Biochemist: The target is the PRC barrel domain of ribosome maturation factor RimM from Nostoc punctiforme: EDEYHVLDLIGLEVFMQASGELVGTVVDIIPAGNDLLEVKLHPSFTTDKKQKTVLIPFVEAIAPVVDLKSNRIEITPPPGL

The starting binder is a nanobody, numbered sequentially rather than by an antibody scheme: QVQLQESGGGLVQPGGSLRLSCAASGFSVYVWLMSWVRQAPGEGREWVSSILWSDGGTYYDDSVKGRFTIARDNVKNTLYLLMDSLKSDDTAVYYCTTLAFPRDTGDFLQVWGQGTQVTVSS

Backbone model:
């Protein structure tokens, strides 16, 4: 009941866990064994017009929080920035 | 700017081994993680392995666990993929990629290498 299907992740907003900053929105899932999240970066979060998306491995240590009720994924870039 | 260059690919027989290298240069960014991603002809990209910069934690797709090892040499700024027990299904172009932050902006930067071909064939 707390499980999600991988397709339920499309549309979720991606936040930095440490800062709470909005990174972007999941726009696609690239299926292969473990999935890759294709995340469209928020306009304030990118300086390169050609680089509209990034691929984030969907593993617990990299994306530990998935909250479908809040429409939210949290990712764990290290603190210290 | 960050530049990535892969090497070490080639033709091997099933059961063989290869070591791929990814030389990284131009780091003026804070690196979160580096990954190997592969793409066979006519197929989508497939994640292979990642290493986290902060603690060195390694993660592998189930299809390569126990056969592949990701490693990093911080002195040489080089990422490796040690591939053992290669199978025909491992045939692909292997790309190295990094997710990093430019030190002056804080946004994500994803950089890709040009790829190195691995062919596993009798």
């Amino acid at each position: 009941e707390d499980e999600y299907h991988v397709l339920d992740l499309i549309g979720l907003e991606v936040f930095m866990q440490a800062s709470g900053e909005l990174v972007g929105t999941v726009v696609d899932i690239i299926p292969a064994g473990n999935d890759l999240l294709e995340v469209k970066l928020h306009p304030s979060f990118t300086t390169d017009k050609k680089q509209k998306t990034v691929l984030i491995p969907f593993v617990e240590a990299i994306a530990p929080v998935v909250d479908l009720k809040s429409n939210r994924i949290e990712i764990t870039p290290p603190p210290g920035l | 700017q960050v530049q990535l260059q892969e090497s070490g690919g080639g033709l091997v027989q099933p059961g063989g081994s290869l070591r791929l290298s990814c030389a990284a240069s131009g780091f003026s960014v804070y690196v979160w993680l580096m990954s190997w991603v592969r793409q066979a002809p006519g197929e989508g990209r497939e994640w292979v392995s990642s290493i986290l910069w902060s603690d060195g934690g390694t993660y592998y797709d189930d299809s390569v666990k126990g056969r592949f090892t990701i490693a990093r040499d911080n002195v040489k700024n080089t990422l490796y993929l040690l591939m053992d027990s290669l199978k025909s299904d491992d045939t692909a172009v292997y790309y190295c990629t990094t997710l990093a932050f430019p030190r002056d902006t804080g946004d994500f930067l994803q950089v890709w290498g040009q790829g190195t071909q691995v062919t596993v064939s009798s």

Where does it sit?

Structural biologist: On a largely hydrophobic surface, including target strand residues V54 to P57 and the loops around F45, I62 and P77. All three binder CDRs contribute, alongside framework residues such as W47 and W112. Every structure and binding outcome here is predicted by a model, not measured.

Biochemist: Binder L109, in CDR3, only grazes target Q51. What is the expected affinity change for L109I?

Structural biologist: None to speak of. Isoleucine grazes Q51 too, so branching probably matters little at this edge. Leucine stays.

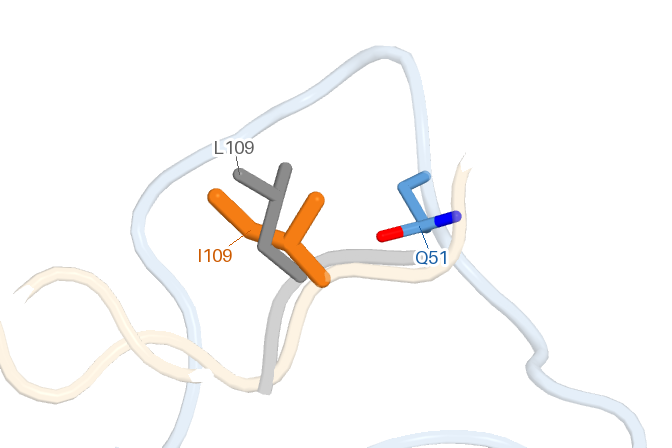
L109I beside target Q51, with the old side chain gray, the new one orange and target residues blue. Throughout, dashed lines are the polar contacts of just the one model drawn; the discussion ignores those that don't recur across predictions.

Biochemist: F101 in CDR3 rests against target P77. If F101W were made, would binding suffer?

Structural biologist: Yes, predicted binding suffers. The model cannot place this variant reliably, so contacts offer no explanation, though the larger ring may not fit.

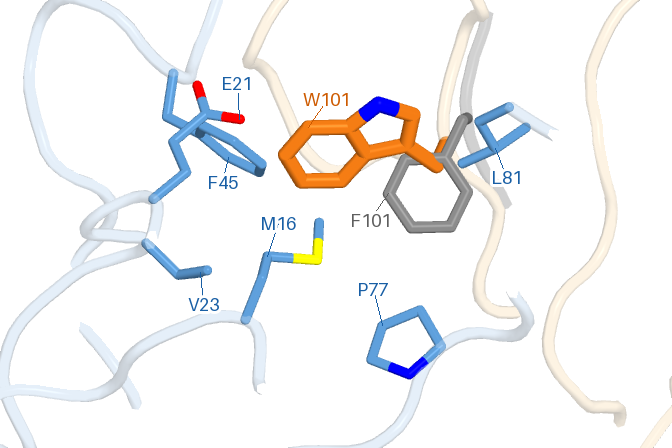
F101W overlaid on the earlier pose, near target F45, P77 and L81.

Biochemist: W32 in CDR1 lies against target I56, I62 and I75 through P78, while S54 in CDR2 has no steady partner. Does W32M with S54Y weaken the interaction?

Structural biologist: Yes, the modelled interaction weakens, and the pose is uncertain. Losing the broad indole could be responsible, but so could adding tyrosine.

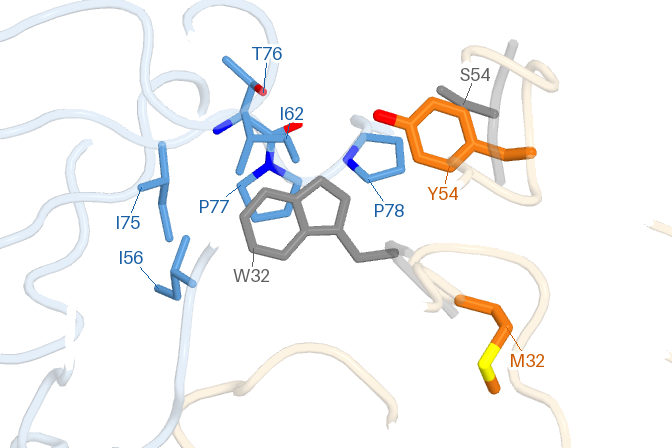
W32M and S54Y overlaid on the earlier pose, with target I56, I62 and I75 through P78.

Biochemist: D107 in CDR3 touches target T46 and T47, hydrogen-bonding to the latter's backbone. Would D107L, with W32F at that hydrophobic patch, make a stronger or weaker candidate?

Structural biologist: Weaker, the prediction suggests, with no dependable placement. A smaller ring and a side chain unable to hydrogen-bond are both plausible costs.

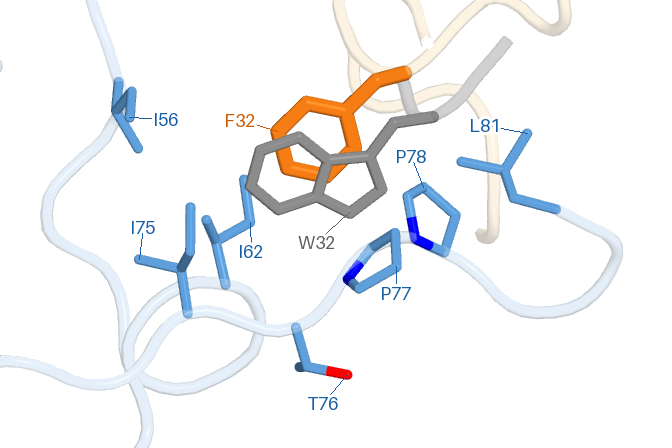
W32F among target I56, I62, P77 and their neighbours.

Biochemist: S50 in CDR2 lightly brushes target P57 and I62. What affinity change is expected for S50R together with W32Y?

Structural biologist: A decrease, again without a trustworthy pose. Tyrosine may cover tryptophan's patch poorly, or arginine may bring too much bulk and charge to a nonpolar spot.

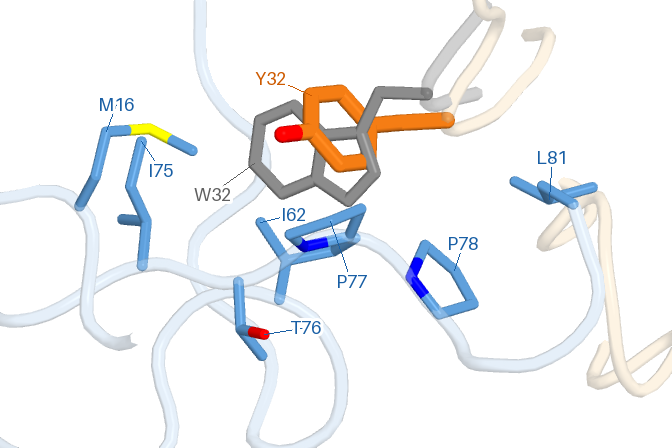
W32Y with target I62, I75, P77 and nearby residues.

Biochemist: Y30 in CDR1 contacts target P78 and L81, and F108 in CDR3 contacts target V23, L41, F45, V54, I75 and P77. Would binding suffer with Y30R and F108L?

Structural biologist: No, predicted binding improves greatly, making this the best design so far. R30 keeps target L81, while L108 touches target L41 and forms a backbone-to-backbone hydrogen bond with F45. Binder Y59 gains target V59, and W32 loses target P78. The smaller leucine may let CDR3 settle against the target's backbone, but neither mutation is tested alone.

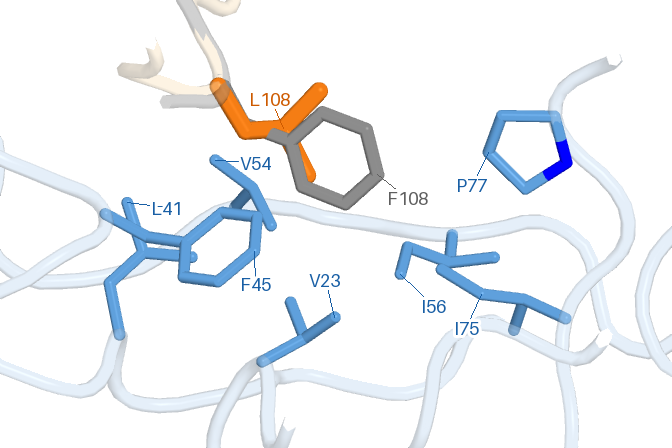
F108L amid target V23, L41, F45 and V54.

Biochemist: On that new background, binder V31 skims target L81, and L109 skims target Q51. Does V31P with L109V weaken the interaction?

Structural biologist: No, the computed interaction is essentially unaffected. P31 has no steady contact and V109 still skims Q51. Some contacts shift elsewhere, but both positions seem peripheral, and neither mutation is kept.

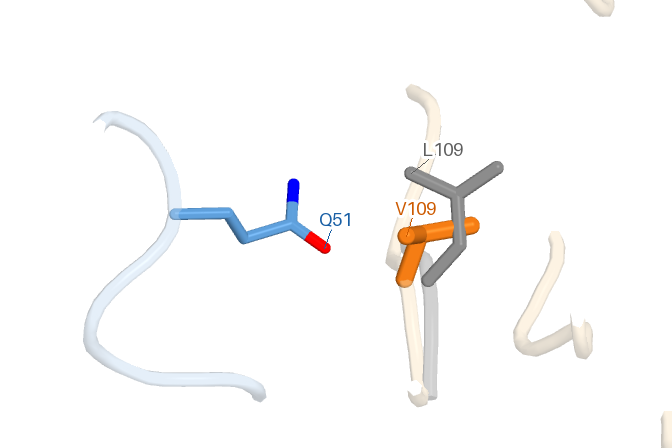
L109V next to target Q51.

Biochemist: Binder R30 touches target L81, and Y59 in CDR2 touches target V59 and A61. Would R30T with Y59I be stronger or weaker?

Structural biologist: Neither; it is predicted to be equivalent and is not carried forward. T30 retains L81, and I59 adds target I62 to tyrosine's partners. Both positions appear to allow alternatives, unless the effects cancel.

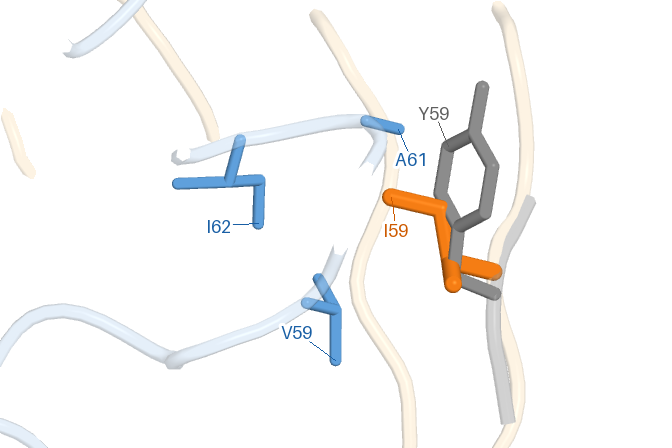
Y59I beside target V59, A61 and I62.

Biochemist: D104 in CDR3 makes no lasting contact with the target. What is the expected affinity change for D104G?

Structural biologist: An increase, so G104 joins the best design so far. Glycine has no steady partner either, but binder F101 gains target F45, while D107 loses a hydrogen bond to target T46's backbone. The benefit is presumably indirect, perhaps from a freer loop or less negative charge near an acidic target.

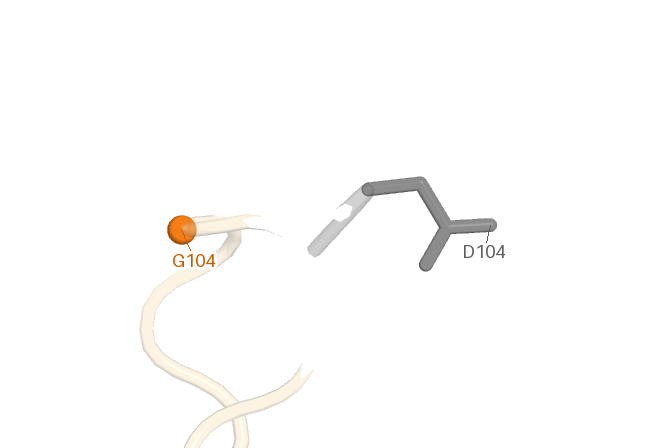
D104G with the old binder overlaid on the new pose and no target residue close enough to draw.

Biochemist: If binder S50, just brushing target P57 and I62, underwent S50Y, would binding suffer?

Structural biologist: Yes, severely, in the prediction. Tyrosine presses against target P57 and V59, and some contacts appear elsewhere, but binder E46, W47 and W32 lose target A32, N34 and L81, respectively. Bulk here may push the binder out of position, which would also fit the variant containing S50R.

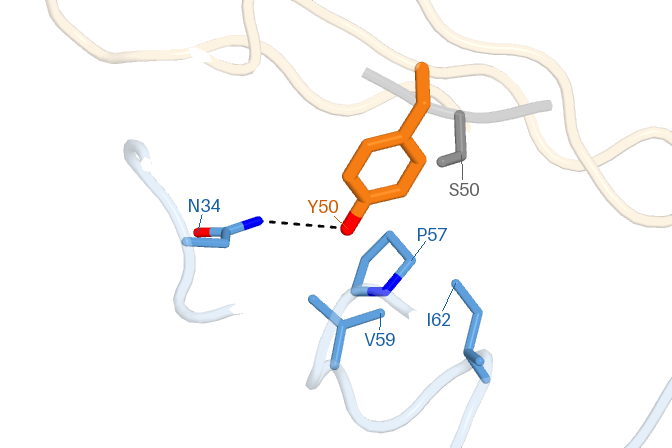
S50Y near target N34, P57, V59 and I62.

Biochemist: Binder D107 now lies along target F45, T46 and T47, with a hydrogen bond to T47. Does D107Y weaken the interaction?

Structural biologist: No, predicted binding holds steady, and aspartate stays. Tyrosine covers target S44 through T47 without that bond, so extra packing may compensate for it.

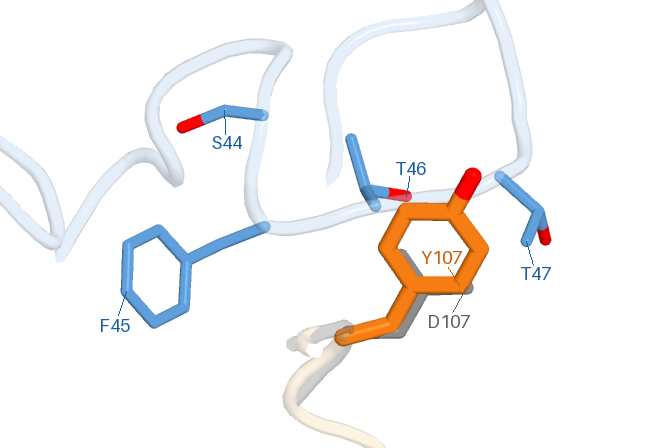
D107Y alongside target S44 through T47.

Biochemist: L33 in CDR1 leans on target I62. Would L33I be a stronger or weaker candidate?

Structural biologist: Weaker, according to the model. I33 still reaches I62, but binder F101 and D107 lose target F45, and L108 trades target L41 for F45. Branching near the backbone may nudge CDR3 out of its preferred arrangement.

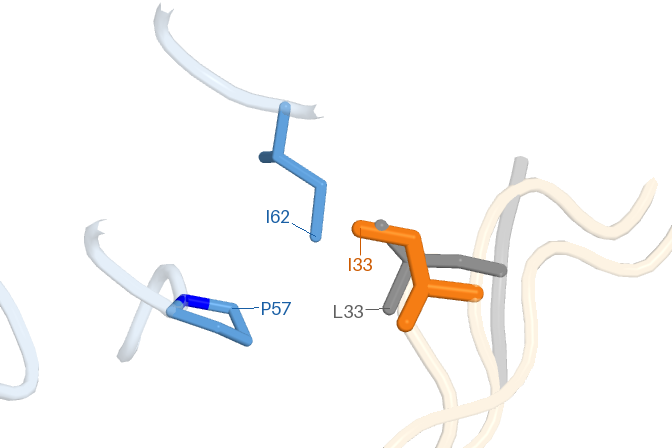
L33I beside target P57 and I62.

Biochemist: L52 in CDR2 also meets target I62. What affinity change is expected for L52I?

Structural biologist: Essentially none, so leucine remains. Isoleucine preserves the contact, suggesting that either aliphatic shape suits this spot.

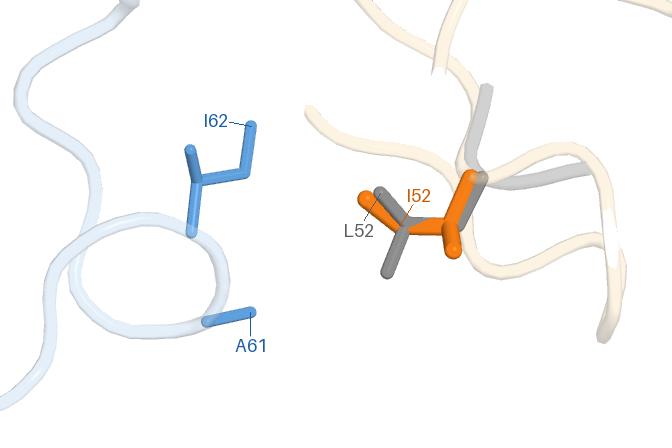
L52I near target A61 and I62.

Biochemist: Would binding suffer with L52W at that I62 contact, plus D107Y along target F45 to T47?

Structural biologist: Yes, predicted binding falls sharply, and no reliable pose emerges. Since D107Y alone is neutral, the likely cause is a tryptophan too large for position 52.

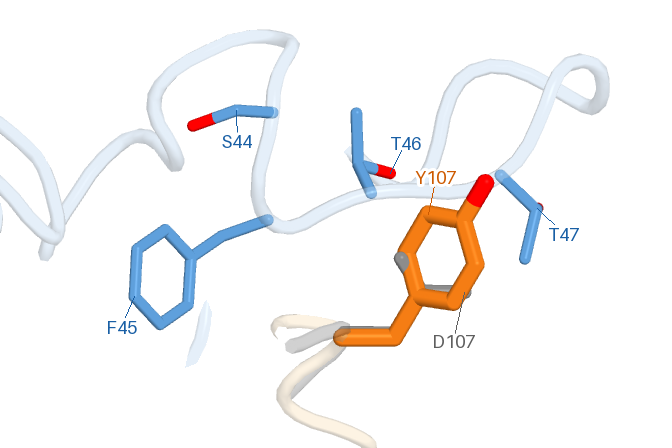
D107Y in the double variant, with target S44 through T47.

Biochemist: Binder W32 currently contacts target I62, I75, T76, P77 and L81. Does W32M weaken the interaction when paired with the same D107Y?

Structural biologist: Yes, the modelled interaction is far weaker, and the placement is unresolved. With D107Y tolerated alone, this points to W32M. A slender methionine probably cannot replace the indole's broad surface.

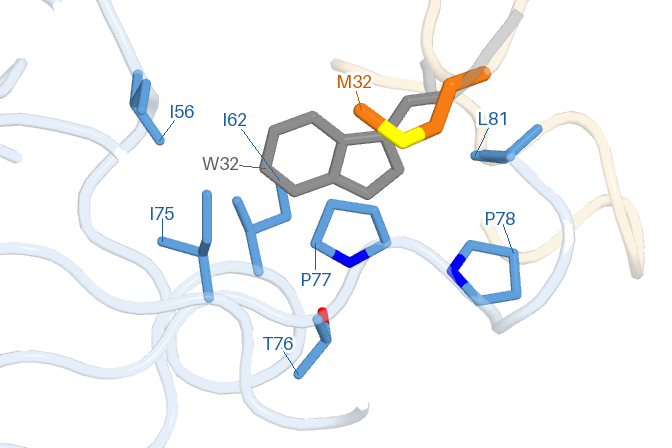
W32M overlaid on the earlier pose, among target I62, I75, P77 and L81.

Biochemist: Binder V31 and L109 make only glancing contact with target L81 and Q51, respectively. Would V31T with L109I be stronger or weaker?

Structural biologist: Neither; the prediction is about level, and the pair is dropped. T31 brushes L81, and I109 brushes target Q51 and V54, again suggesting that little depends on these side chains.

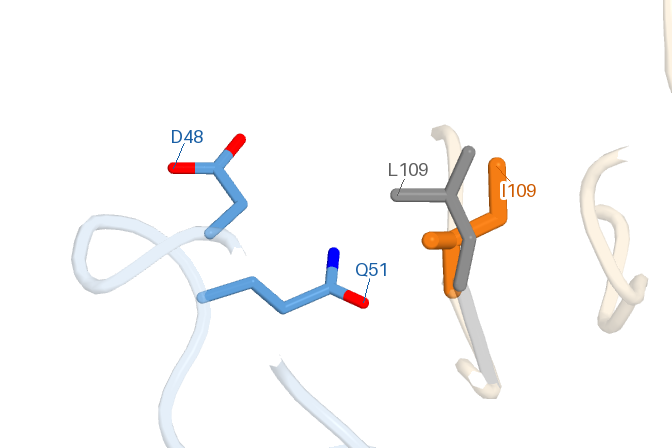
L109I near target D48 and Q51.

Biochemist: Binder L33 touches target I62. Q110 in CDR3 lies against target V54 and L55, hydrogen-bonding to L55's backbone and, through its own backbone, to Q51. What affinity change is expected for L33M with Q110W?

Structural biologist: A large decrease, with no convincing pose. Tryptophan may disrupt the bonding along that strand, but position 33 is sensitive too, so the blame cannot be assigned.

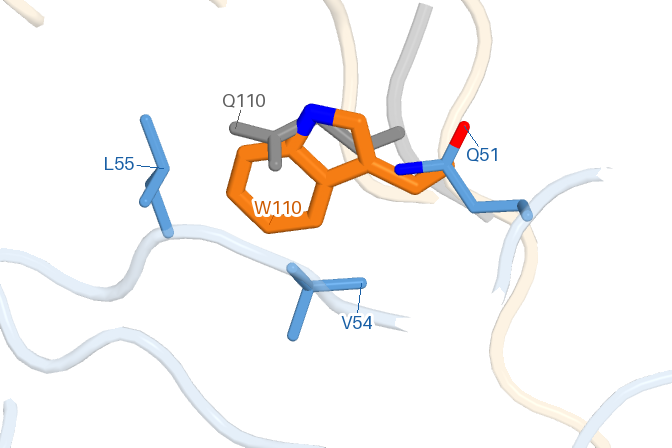
Q110W beside target Q51, V54 and L55.

Biochemist: G106 in CDR3 skims target S44 and F45, while D107 contacts target F45 to T47 and hydrogen-bonds to T47. Would binding suffer with G106K and D107H?

Structural biologist: No, predicted binding actually improves, and both are kept. K106 forms a salt bridge with target E21, and H107 maintains the packing along F45 to T47. Binder R30 gains hydrogen bonds to the backbone of target P78 and P79, and W32 gains target I56, though W32 and F101 lose target L81. Charge pairing is a plausible reason, but the two mutations are not separated.

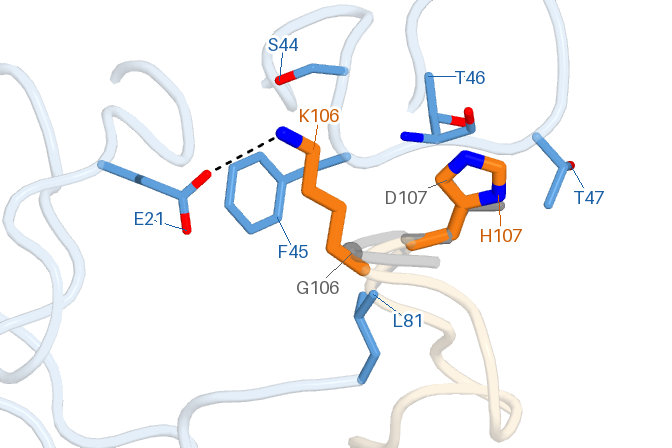
G106K and D107H with target E21 and S44 through T47.

Biochemist: Which design comes out best overall?

Structural biologist: The one carrying Y30R, D104G, G106K, D107H and F108L. It has a confidently modelled interface and is predicted to bind far better than the start: QVQLQESGGGLVQPGGSLRLSCAASGFSVRVWLMSWVRQAPGEGREWVSSILWSDGGTYYDDSVKGRFTIARDNVKNTLYLLMDSLKSDDTAVYYCTTLAFPRGTKHLLQVWGQGTQVTVSS

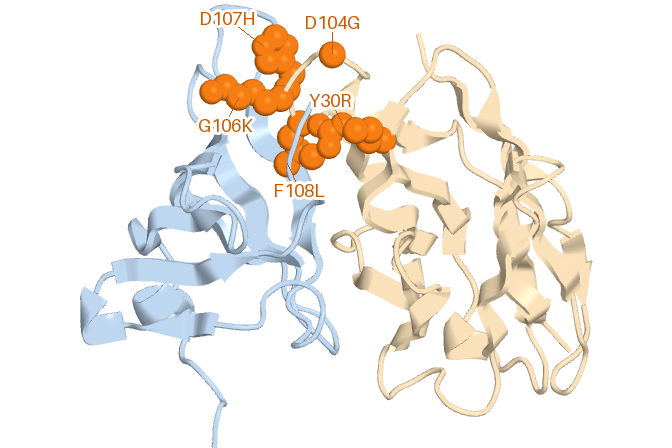
The whole final complex, with the target pale blue, the binder pale orange and side chains that differ from the start as orange spheres.

Biochemist: So what does this target want from a binder?

Structural biologist: The predictions favor a hydrophobic centre with closely fitted side chains. That means tryptophan at binder position 32 across target I56, I62 and I75 to P78, leucine at 33, leucine or isoleucine at 52, and phenylalanine at 101. Binder W47, L99, Q110 and W112 cover the target strand from V54 to P57, with Q110 bonding to its backbone, though their individual contributions are untested.

Around that centre, they favor binder R30 bonding to the target's C-terminal backbone together with L108 beside target L41, and K106 facing target E21 together with H107. Each of these is supported only as a pair, whereas glycine at 104 helps on its own. Binder positions 31 and 109 appear permissive, and 107 need not be acidic.

They disfavor replacing binder W32, putting bulky residues at 50, or introducing tryptophan at 52 or 101. Even isoleucine at 33 carries a predicted cost, and L33M with Q110W carries a large one.